The target was the ethanolamine utilization protein EutQ from Pseudomonadota, possibly a single domain of it.

Target sequence: MSVTLYRRAEVDFTLVDPAATPDGEYALARLIGVKQSATLGGGLVKFDNCSIEWTLLYDEILVVLSGRFRLRYGEQLENTVEAGPGDVLWLPNKTRLAYEGEKAELFFAVYPGNWRTLNGYPEV

Starting nanobody, numbered sequentially rather than by an antibody scheme: QVQLVESGGGLVQAGGSLRLSCTASGYRPHILFMAWYRQAPGKERELVAAIVPIFEREYADSVKGRFTISRDNTKNTVSLQMDSLKPEDTAVYYCNAKTYDSPEGKILSFWGQGTQVTVSS

Predicted structure:
């Protein structure tokens, strides 16, 4: 177990659903997973001209690194918050939300990092 | 309650293609996960492909490069495009969805009734 540096220039992003975001970008780099940590997950994520709806199965911290981030949240996505570089968001478990952005890049951390296993999601 | 309606199964010759479709309907579902599973006679049900909105698409090794899962957000529909079909792909294919039940704070899992895919040599 040792300290690892992830240099931003060497991070590879994976497009999550390119067919659903033809005029935008939703891309993810999962840097810390179950191989690295028993408790935390984390990485980098990009949102551009997209709206990604989800209900959290974990606690999440977001830090905006660049661009403009927008989060809609609530049972009917009725609340909105916008955030820019340096802003931090706390998203508690079970929050219904939509991630949105304009050329946004964020750091994310989640707890528990093994939330897929805990919720009966298959691992591939 | 969420109801899953599957379509597109049938008989096809090896090397052919089929497209399966699964539409989730019912009261305002928060669909967190949609997947296709299959079960061949005498074998256990296995995952074929999955969509979680916050992950890249996932595929069983046996179907990578031949099958493509996709989702139509406007219709709550997930599809499985199956190309280069082999006799080993013969199975009943099941759609699975997981939803978040806000009043109970639980994840619920729903299954379709299955659709037969038969690949003749």

All structures and binding outcomes described here were predicted by computation, and none was measured in an assay.

## Step 1: Phe55 to Gly

The binder's Phe55, in CDR2, lay against the target's Arg30, Trp115 and Arg116, and was changed to Gly. Compared with the parent sequence (the best design so far), the predicted outcome was a wash, and the edit was not kept. Gly55 only grazed the target's Val16, and the binder also lost the packing of Val52 on Trp54 and the salt bridge from Glu58 to Arg116. The ring appeared dispensable, though the contacts did not explain why these losses cost so little.

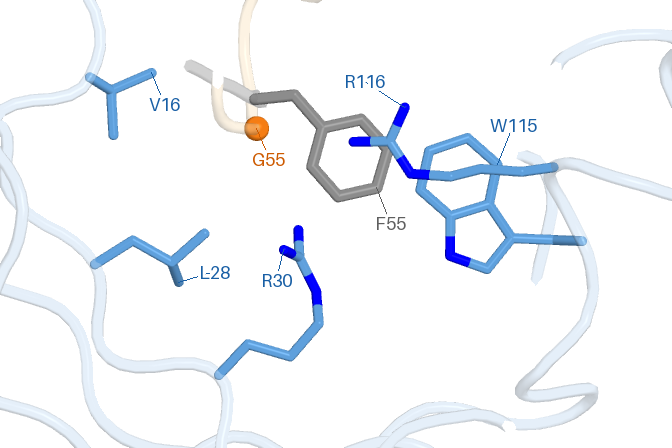
Phe55 to Gly near the target's Val16, Arg30, Trp115 and Arg116, with the old side chain in gray, the new one in orange and target residues in blue. Only one of the repeated predictions is pictured each time, with dashes for its possible hydrogen bonds; the text counts only contacts that most of the models share.

## Step 2: Ile54 to Glu

The neighboring binder residue, Ile54, packed against the target's Trp54, Tyr58 and Trp115, while its backbone hydrogen-bonded to Arg30. Changing it to Glu seemed to diminish predicted affinity sharply. The binder could no longer be placed reliably, probably because a carboxylate is costly to bury among aromatic rings.

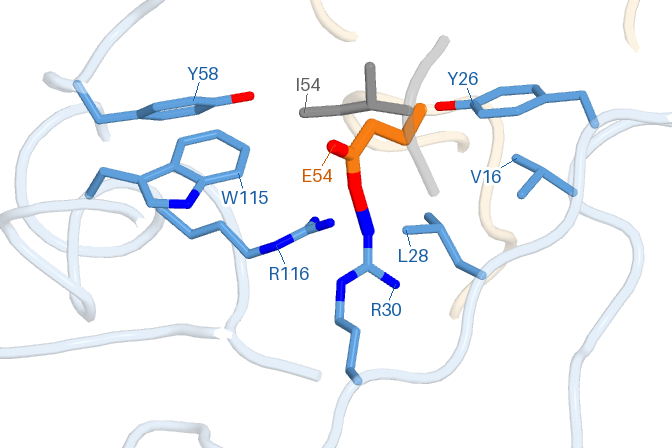
Ile54 to Glu, with the target's Tyr26, Arg30, Tyr58 and Trp115.

## Step 3: Ile54 to Leu

The binder's Ile54, still against the same three rings, was next changed to its isomer Leu. Under this edit, predicted binding was worse, and the binder's position was again uncertain. Leu is similarly hydrophobic but branches one carbon farther from the backbone, which suggested that shape mattered here too.

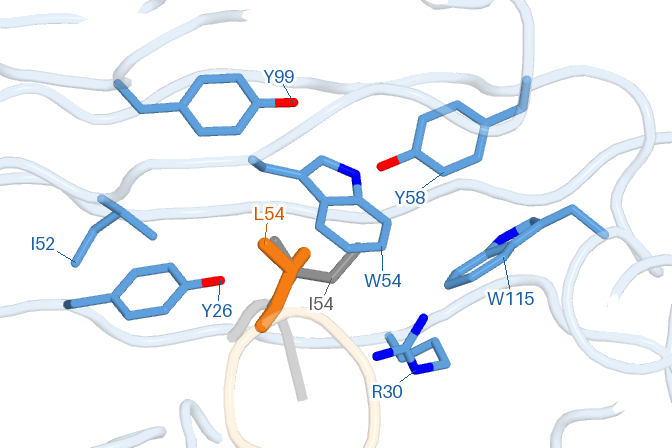
Ile54 to Leu, with the target's Trp54, Tyr58 and Trp115.

## Step 4: Edits in all three CDRs

The binder received Leu32 to His, Ile54 to Val, Phe55 to Val and Ile107 to Ser. Leu32 had touched the target's Trp54, Thr55 and Leu57, and Ile107 its Leu57 and Asn119, while Ile54 and Phe55 had shared Trp115 and Arg30. The modelled effect was a far looser hold, with no dependable arrangement of the complex. Nonpolar surface had been removed at several sites, a plausible cause, but no single edit could be blamed.

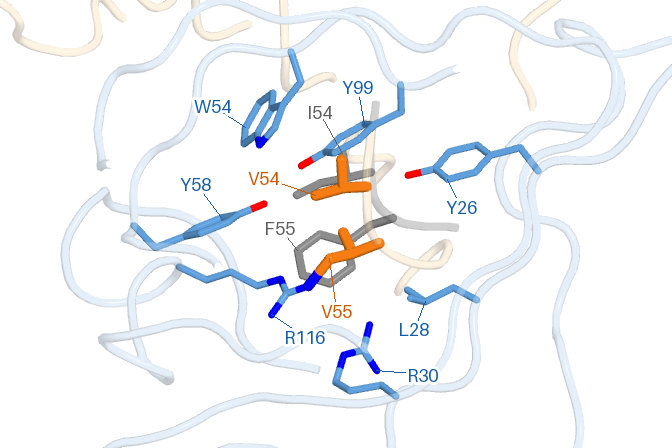
Ile54 to Val and Phe55 to Val, with the target's Arg30, Trp54, Tyr58 and Arg116.

## Step 5: His30 to Asn

In CDR1, the binder's His30 rested against the target's Arg96 and hydrogen-bonded to it. Changing it to Asn left the predicted hold about as it was, and the parent sequence stood. Asn30 preserved both interactions and added a hydrogen bond to the target's Thr55. An amide could apparently stand in for the imidazole, although the extra bond brought no clear benefit.

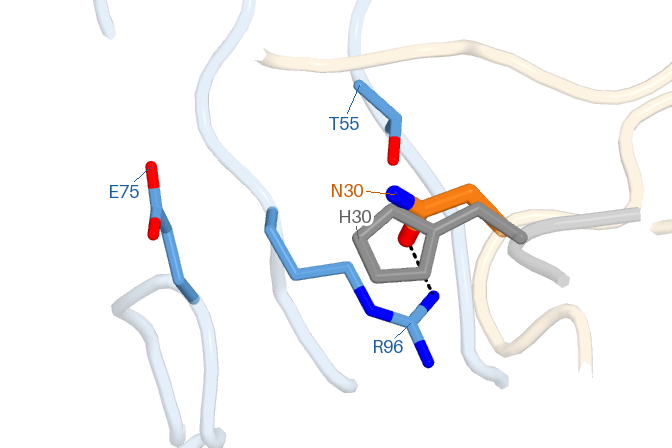
His30 to Asn, with the target's Thr55 and Arg96.

## Step 6: Ile54 to Pro

The binder's Ile54, with its aromatic contacts and backbone bond to the target's Arg30, was changed to Pro. The predicted outcome against the parent sequence was a loss, and no trustworthy complex emerged. Proline has less reach and constrains the backbone, either of which might have spoiled the fit.

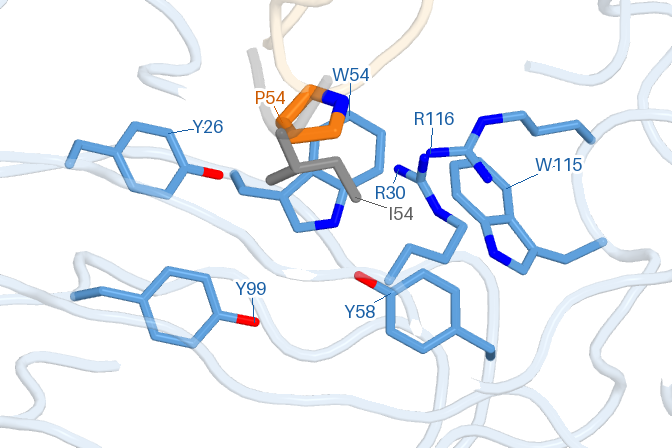
Ile54 to Pro, with the target's Arg30, Trp54, Tyr58 and Trp115.

## Step 7: Tyr59 to Glu

The binder's Tyr59, at the end of CDR2, only brushed the target's Val124. Changing it to Glu seemed to leave predicted affinity intact, and the edit was not adopted. Glu59 made no lasting contact with the target, consistent with a peripheral position able to accept a charge.

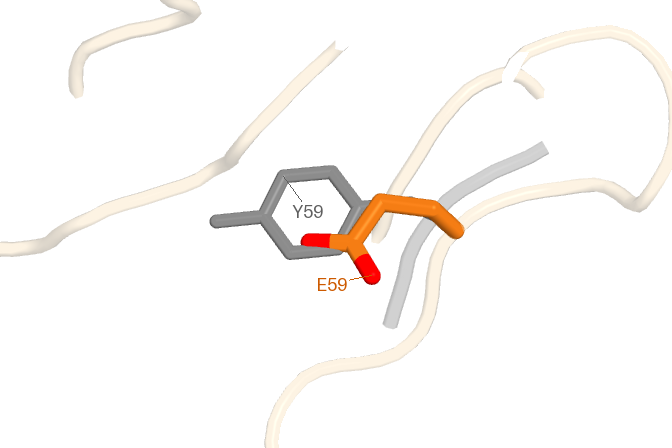
Tyr59 to Glu, with no target residue close enough to be drawn.

## Step 8: His30 to Phe

The binder's His30, partner of the target's Arg96, was changed to Phe. Under this edit, computed binding was worse, and the binder's placement became doubtful. Phe offers a ring but no side-chain hydrogen bond. Since Asn had been tolerated, polarity probably mattered more here than aromaticity.

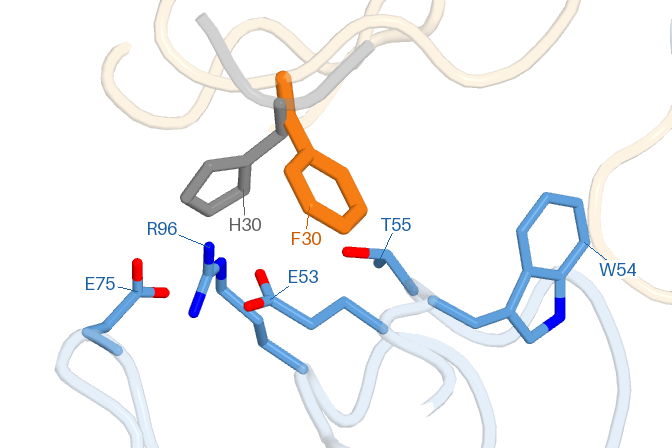
His30 to Phe, with the target's Thr55, Glu75 and Arg96.

## Step 9: Ser102 to Lys

In CDR3, the binder's Ser102 hydrogen-bonded to the target's Glu75, and was changed to Lys. The predicted hold was neither appreciably tighter nor looser, so Ser remained. Lys102 lay along Glu75, formed a salt bridge with it and hydrogen-bonded to the backbone of the target's Lys94. The cost of desolvating and ordering a long, charged side chain may have offset these additions.

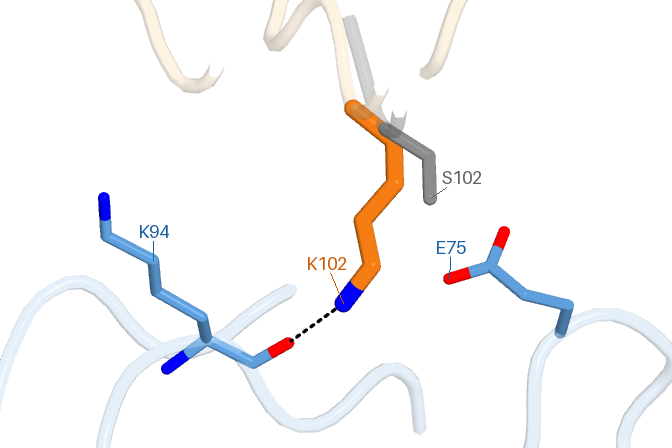
Ser102 to Lys, with the target's Glu75 and Lys94.

## Step 10: Leu32 to Gln

The binder's Leu32, in CDR1, packed against the target's strand residues Trp54 and Thr55 and the nearby Leu57. Changing it to Gln left the predicted hold tighter, and this design became the parent sequence. Gln32 still lay against Trp54 and Thr55, and hydrogen-bonded to both the backbone and side chain of Thr55. The binder's Tyr100 also gained contact with the target's Leu57, and its Ile107 with Tyr121. The amide probably satisfied polar groups that Leu could only cover.

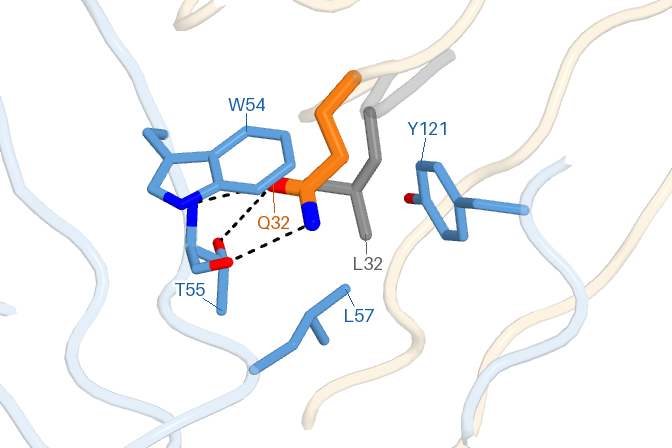
Leu32 to Gln, with the target's Trp54, Thr55, Leu57 and Tyr121.

## Step 11: Edits in CDR2 and CDR3

The binder received Phe55 to Gly, Glu58 to Thr, Thr99 to Ile and Tyr100 to Trp. Phe55 had covered the target's Arg30, Trp115 and Arg116, and Glu58 had paired with Arg116 and touched Val124. Thr99 had no persistent contact, while Tyr100 lay against the target's Thr55, Leu57 and Lys94. The predicted outcome was a gain, and all four edits entered the parent sequence.

Gly55 and Thr58 only skimmed the target, Ile99 stayed clear of it, and Trp100 kept the partners of Tyr100. The backbone of the binder's Ile54 gained a hydrogen bond to Tyr26, although its side chain left Tyr58, and the binder's Leu47 and Arg57 lost packing on Val124 and Asp17, respectively. The larger indole or a resettled CDR2 might have helped, but only Gly55 had been tried alone, with little effect.

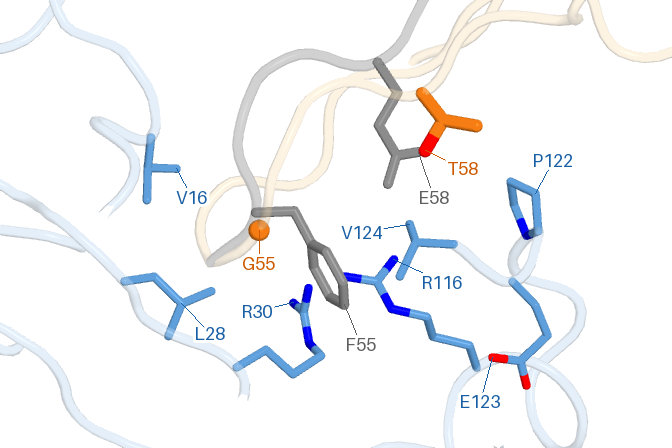
Phe55 to Gly and Glu58 to Thr, with the target's Arg30, Arg116, Glu123 and Val124.

## Step 12: Lys98 to Leu

The binder's Lys98, in CDR3, lay along the target's Tyr121 and hydrogen-bonded to the backbone of Gly120. Changing it to Leu seemed to diminish predicted affinity. Leu98 kept the packing but could not form the bond, and the binder's Val52 lost contact with Tyr121, though Gln32 gained a hydrogen bond to Thr55. This target loop probably called for a donor at the end of a long side chain.

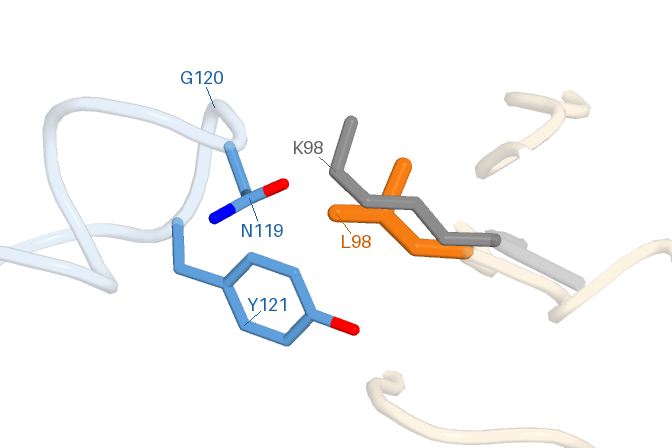
Lys98 to Leu, with the target's Gly120 and Tyr121.

## Step 13: Ile54 to Pro, in a new background

The binder's Ile54, now against the target's Trp54 and Trp115 with a backbone bond to Tyr26, was again changed to Pro. Under this edit, modelled binding was worse. Pro54 made only glancing contact with Tyr26 and Arg116. The binder's Val52 shifted from Trp54 toward Arg116 and Pro122, Gln32 traded packing on Thr55 for a bond to Tyr121, and Glu56 lost packing on Thr14. The new contacts apparently could not replace the fit against the tryptophans.

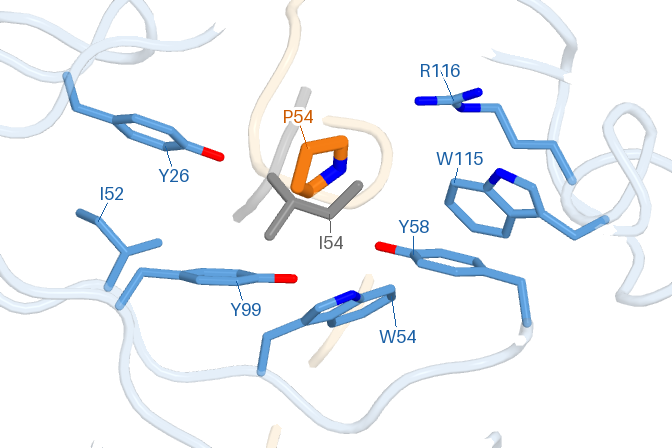
Ile54 to Pro, with the target's Tyr26, Trp54, Trp115 and Arg116.

## Step 14: Edits at positions 32, 54, 55 and 102

The binder received Gln32 to Tyr, Ile54 to Met, Gly55 to Ile and Ser102 to Tyr. Gln32 had bonded to the target's Thr55 and Ser102 to Glu75, while Ile54 had met both tryptophans and Gly55 had made only faint contacts. The predicted effect was a much looser hold, and the binder could not be positioned with any assurance. Crowding or lost hydrogen bonds were possible causes, but the edits could not be judged separately.

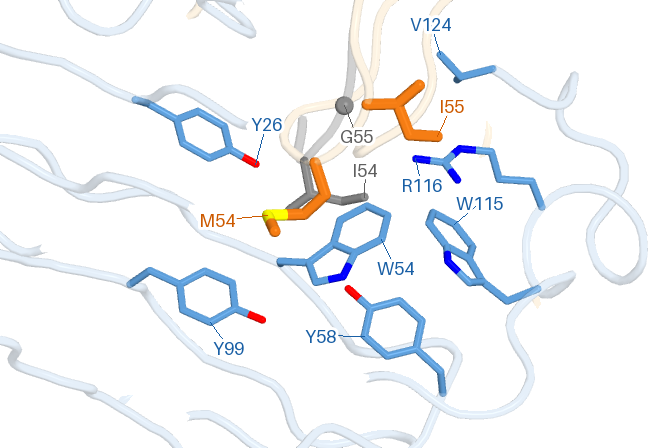
Ile54 to Met and Gly55 to Ile, with the target's Tyr26, Trp54, Trp115 and Arg116.

## Step 15: Phe33 to Asp

The binder's Phe33, in CDR1, packed against the target's loop residues Tyr121 and Pro122. Changing it to Asp left the computed hold looser. Asp33 touched and hydrogen-bonded to Tyr121 but no longer met Pro122, and the backbone bond from the binder's Ile54 to Tyr26 disappeared. A small carboxylate was presumably a poor substitute for a broad nonpolar face against these two rings.

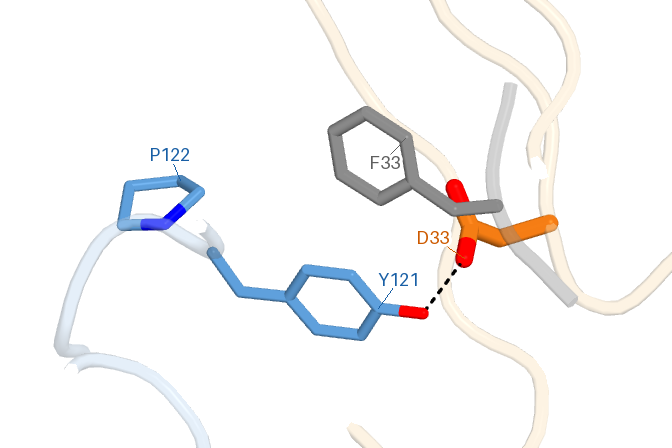
Phe33 to Asp, with the target's Tyr121 and Pro122.

## Step 16: Edits at positions 29, 53, 54 and 107

The binder received Pro29 to Leu, Pro53 to Ser, Ile54 to Pro and Ile107 to Val. Pro29 had made no stable contact, Pro53 had touched the target's Trp54, Ile54 both tryptophans, and Ile107 the target's Leu57. The predicted outcome was a loss.

Leu29 remained clear of the target and Val107 stayed on Leu57. Ser53 met Trp115, while Pro54 kept the backbone bond to Tyr26 and packed against Tyr26, Ile52 and Trp54. The binder's Glu56 exchanged packing on Thr14 for a salt bridge with Arg116, and Lys98 gained packing on Gly120. Pro54 was a likely contributor, having been unfavorable alone, but the other edits could not be excluded.

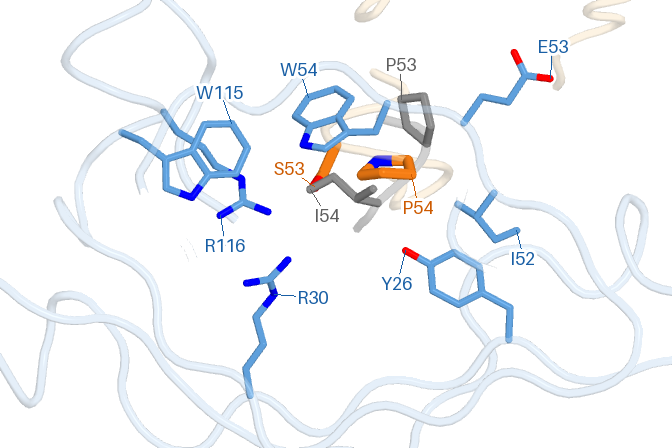
Ile54 to Pro and Pro53 to Ser, with the target's Tyr26, Ile52, Trp54 and Trp115.

## Step 17: Arg57 to Leu

The binder's Arg57, in CDR2, formed a salt bridge with Asp17 in a target loop. Changing it to Leu seemed to enhance predicted affinity, and the edit joined the parent sequence. Leu57 packed against Asp17 instead, while the backbone bond from the binder's Ile54 to Tyr26 was lost. The contacts did not readily explain the gain, although an exposed salt bridge may have been worth little against competing water.

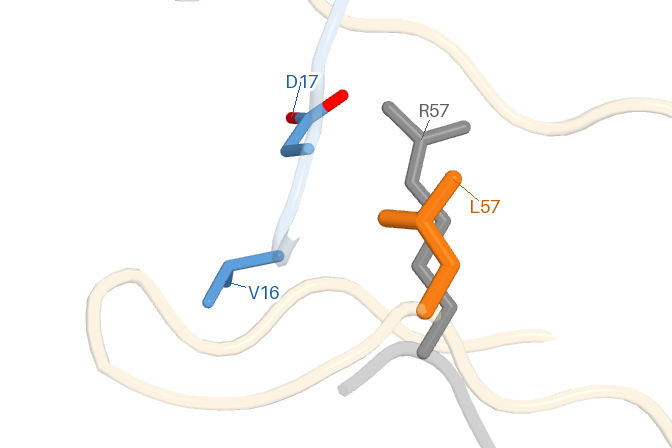
Arg57 to Leu, with the target's Val16 and Asp17.

## Step 18: Ile51 to Asp

The binder's Ile51, in CDR2, had no sustained contact with the target. Under its change to Asp, predicted binding was worse. Asp51 made no contact either, and the binder's Leu57 lost its packing on Asp17. This position usually faces into a nanobody's core, so a charge there may have unsettled the loop.

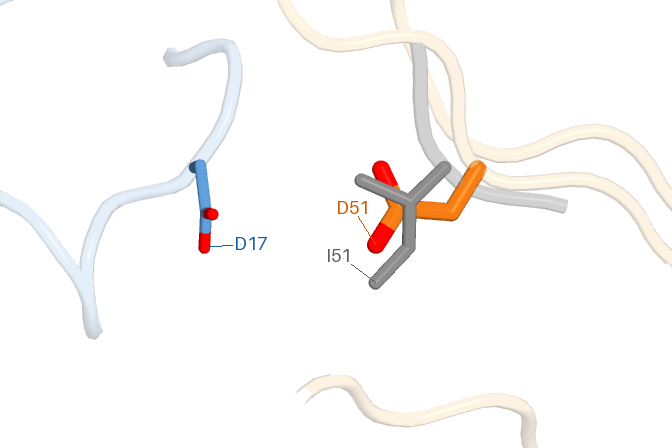
Ile51 to Asp, with the target's Asp17.

## What the predictions favored

The best design came from step 17 and carried Leu32 to Gln, Phe55 to Gly, Arg57 to Leu, Glu58 to Thr, Thr99 to Ile and Tyr100 to Trp. It was predicted to bind far better than the starting nanobody, although confidence in its interface was only moderate.

Final sequence: QVQLVESGGGLVQAGGSLRLSCTASGYRPHIQFMAWYRQAPGKERELVAAIVPIGELTYADSVKGRFTISRDNTKNTVSLQMDSLKPEDTAVYYCNAKIWDSPEGKILSFWGQGTQVTVSS

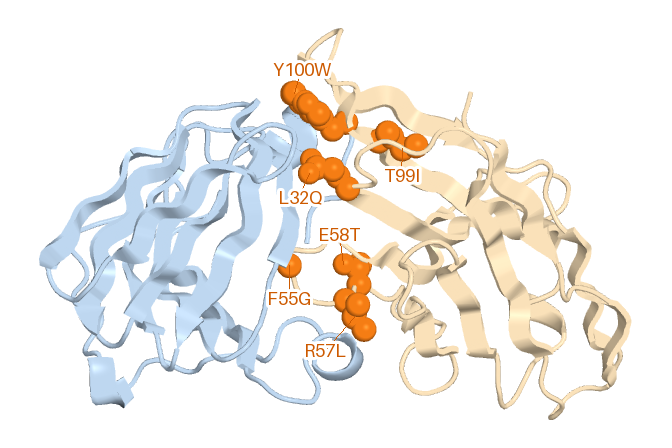
The final complex, with the target in pale blue, the binder in pale orange and side chains that differ from the start as orange spheres.

The predictions favored a nonpolar center of precise shape. The binder's Ile54 met the target's Trp54 and Trp115, flanked by Val52 and Pro53, and every design that replaced it fared worse, even with Leu. An aromatic ring at binder position 33 suited the target's Tyr121 and Pro122. In CDR3, Trp100 and Ile107 covered the target's Leu57, though the advantage of Trp over Tyr was never isolated.

Around this center, the predictions favored well-placed hydrogen bonds from the binder: Gln32 to Thr55, Lys98 to the Gly120 backbone, and His or Asn at position 30 to Arg96. Salt bridges appeared to matter less, since Lys102 offered no clear gain over Ser and Leu outperformed Arg at binder position 57. Binder positions 55 and 59 tolerated losing their rings. The changes to avoid were acidic side chains at binder positions 33, 51 and 54, any reshaping of Ile54, and purely nonpolar side chains at 30 and 98.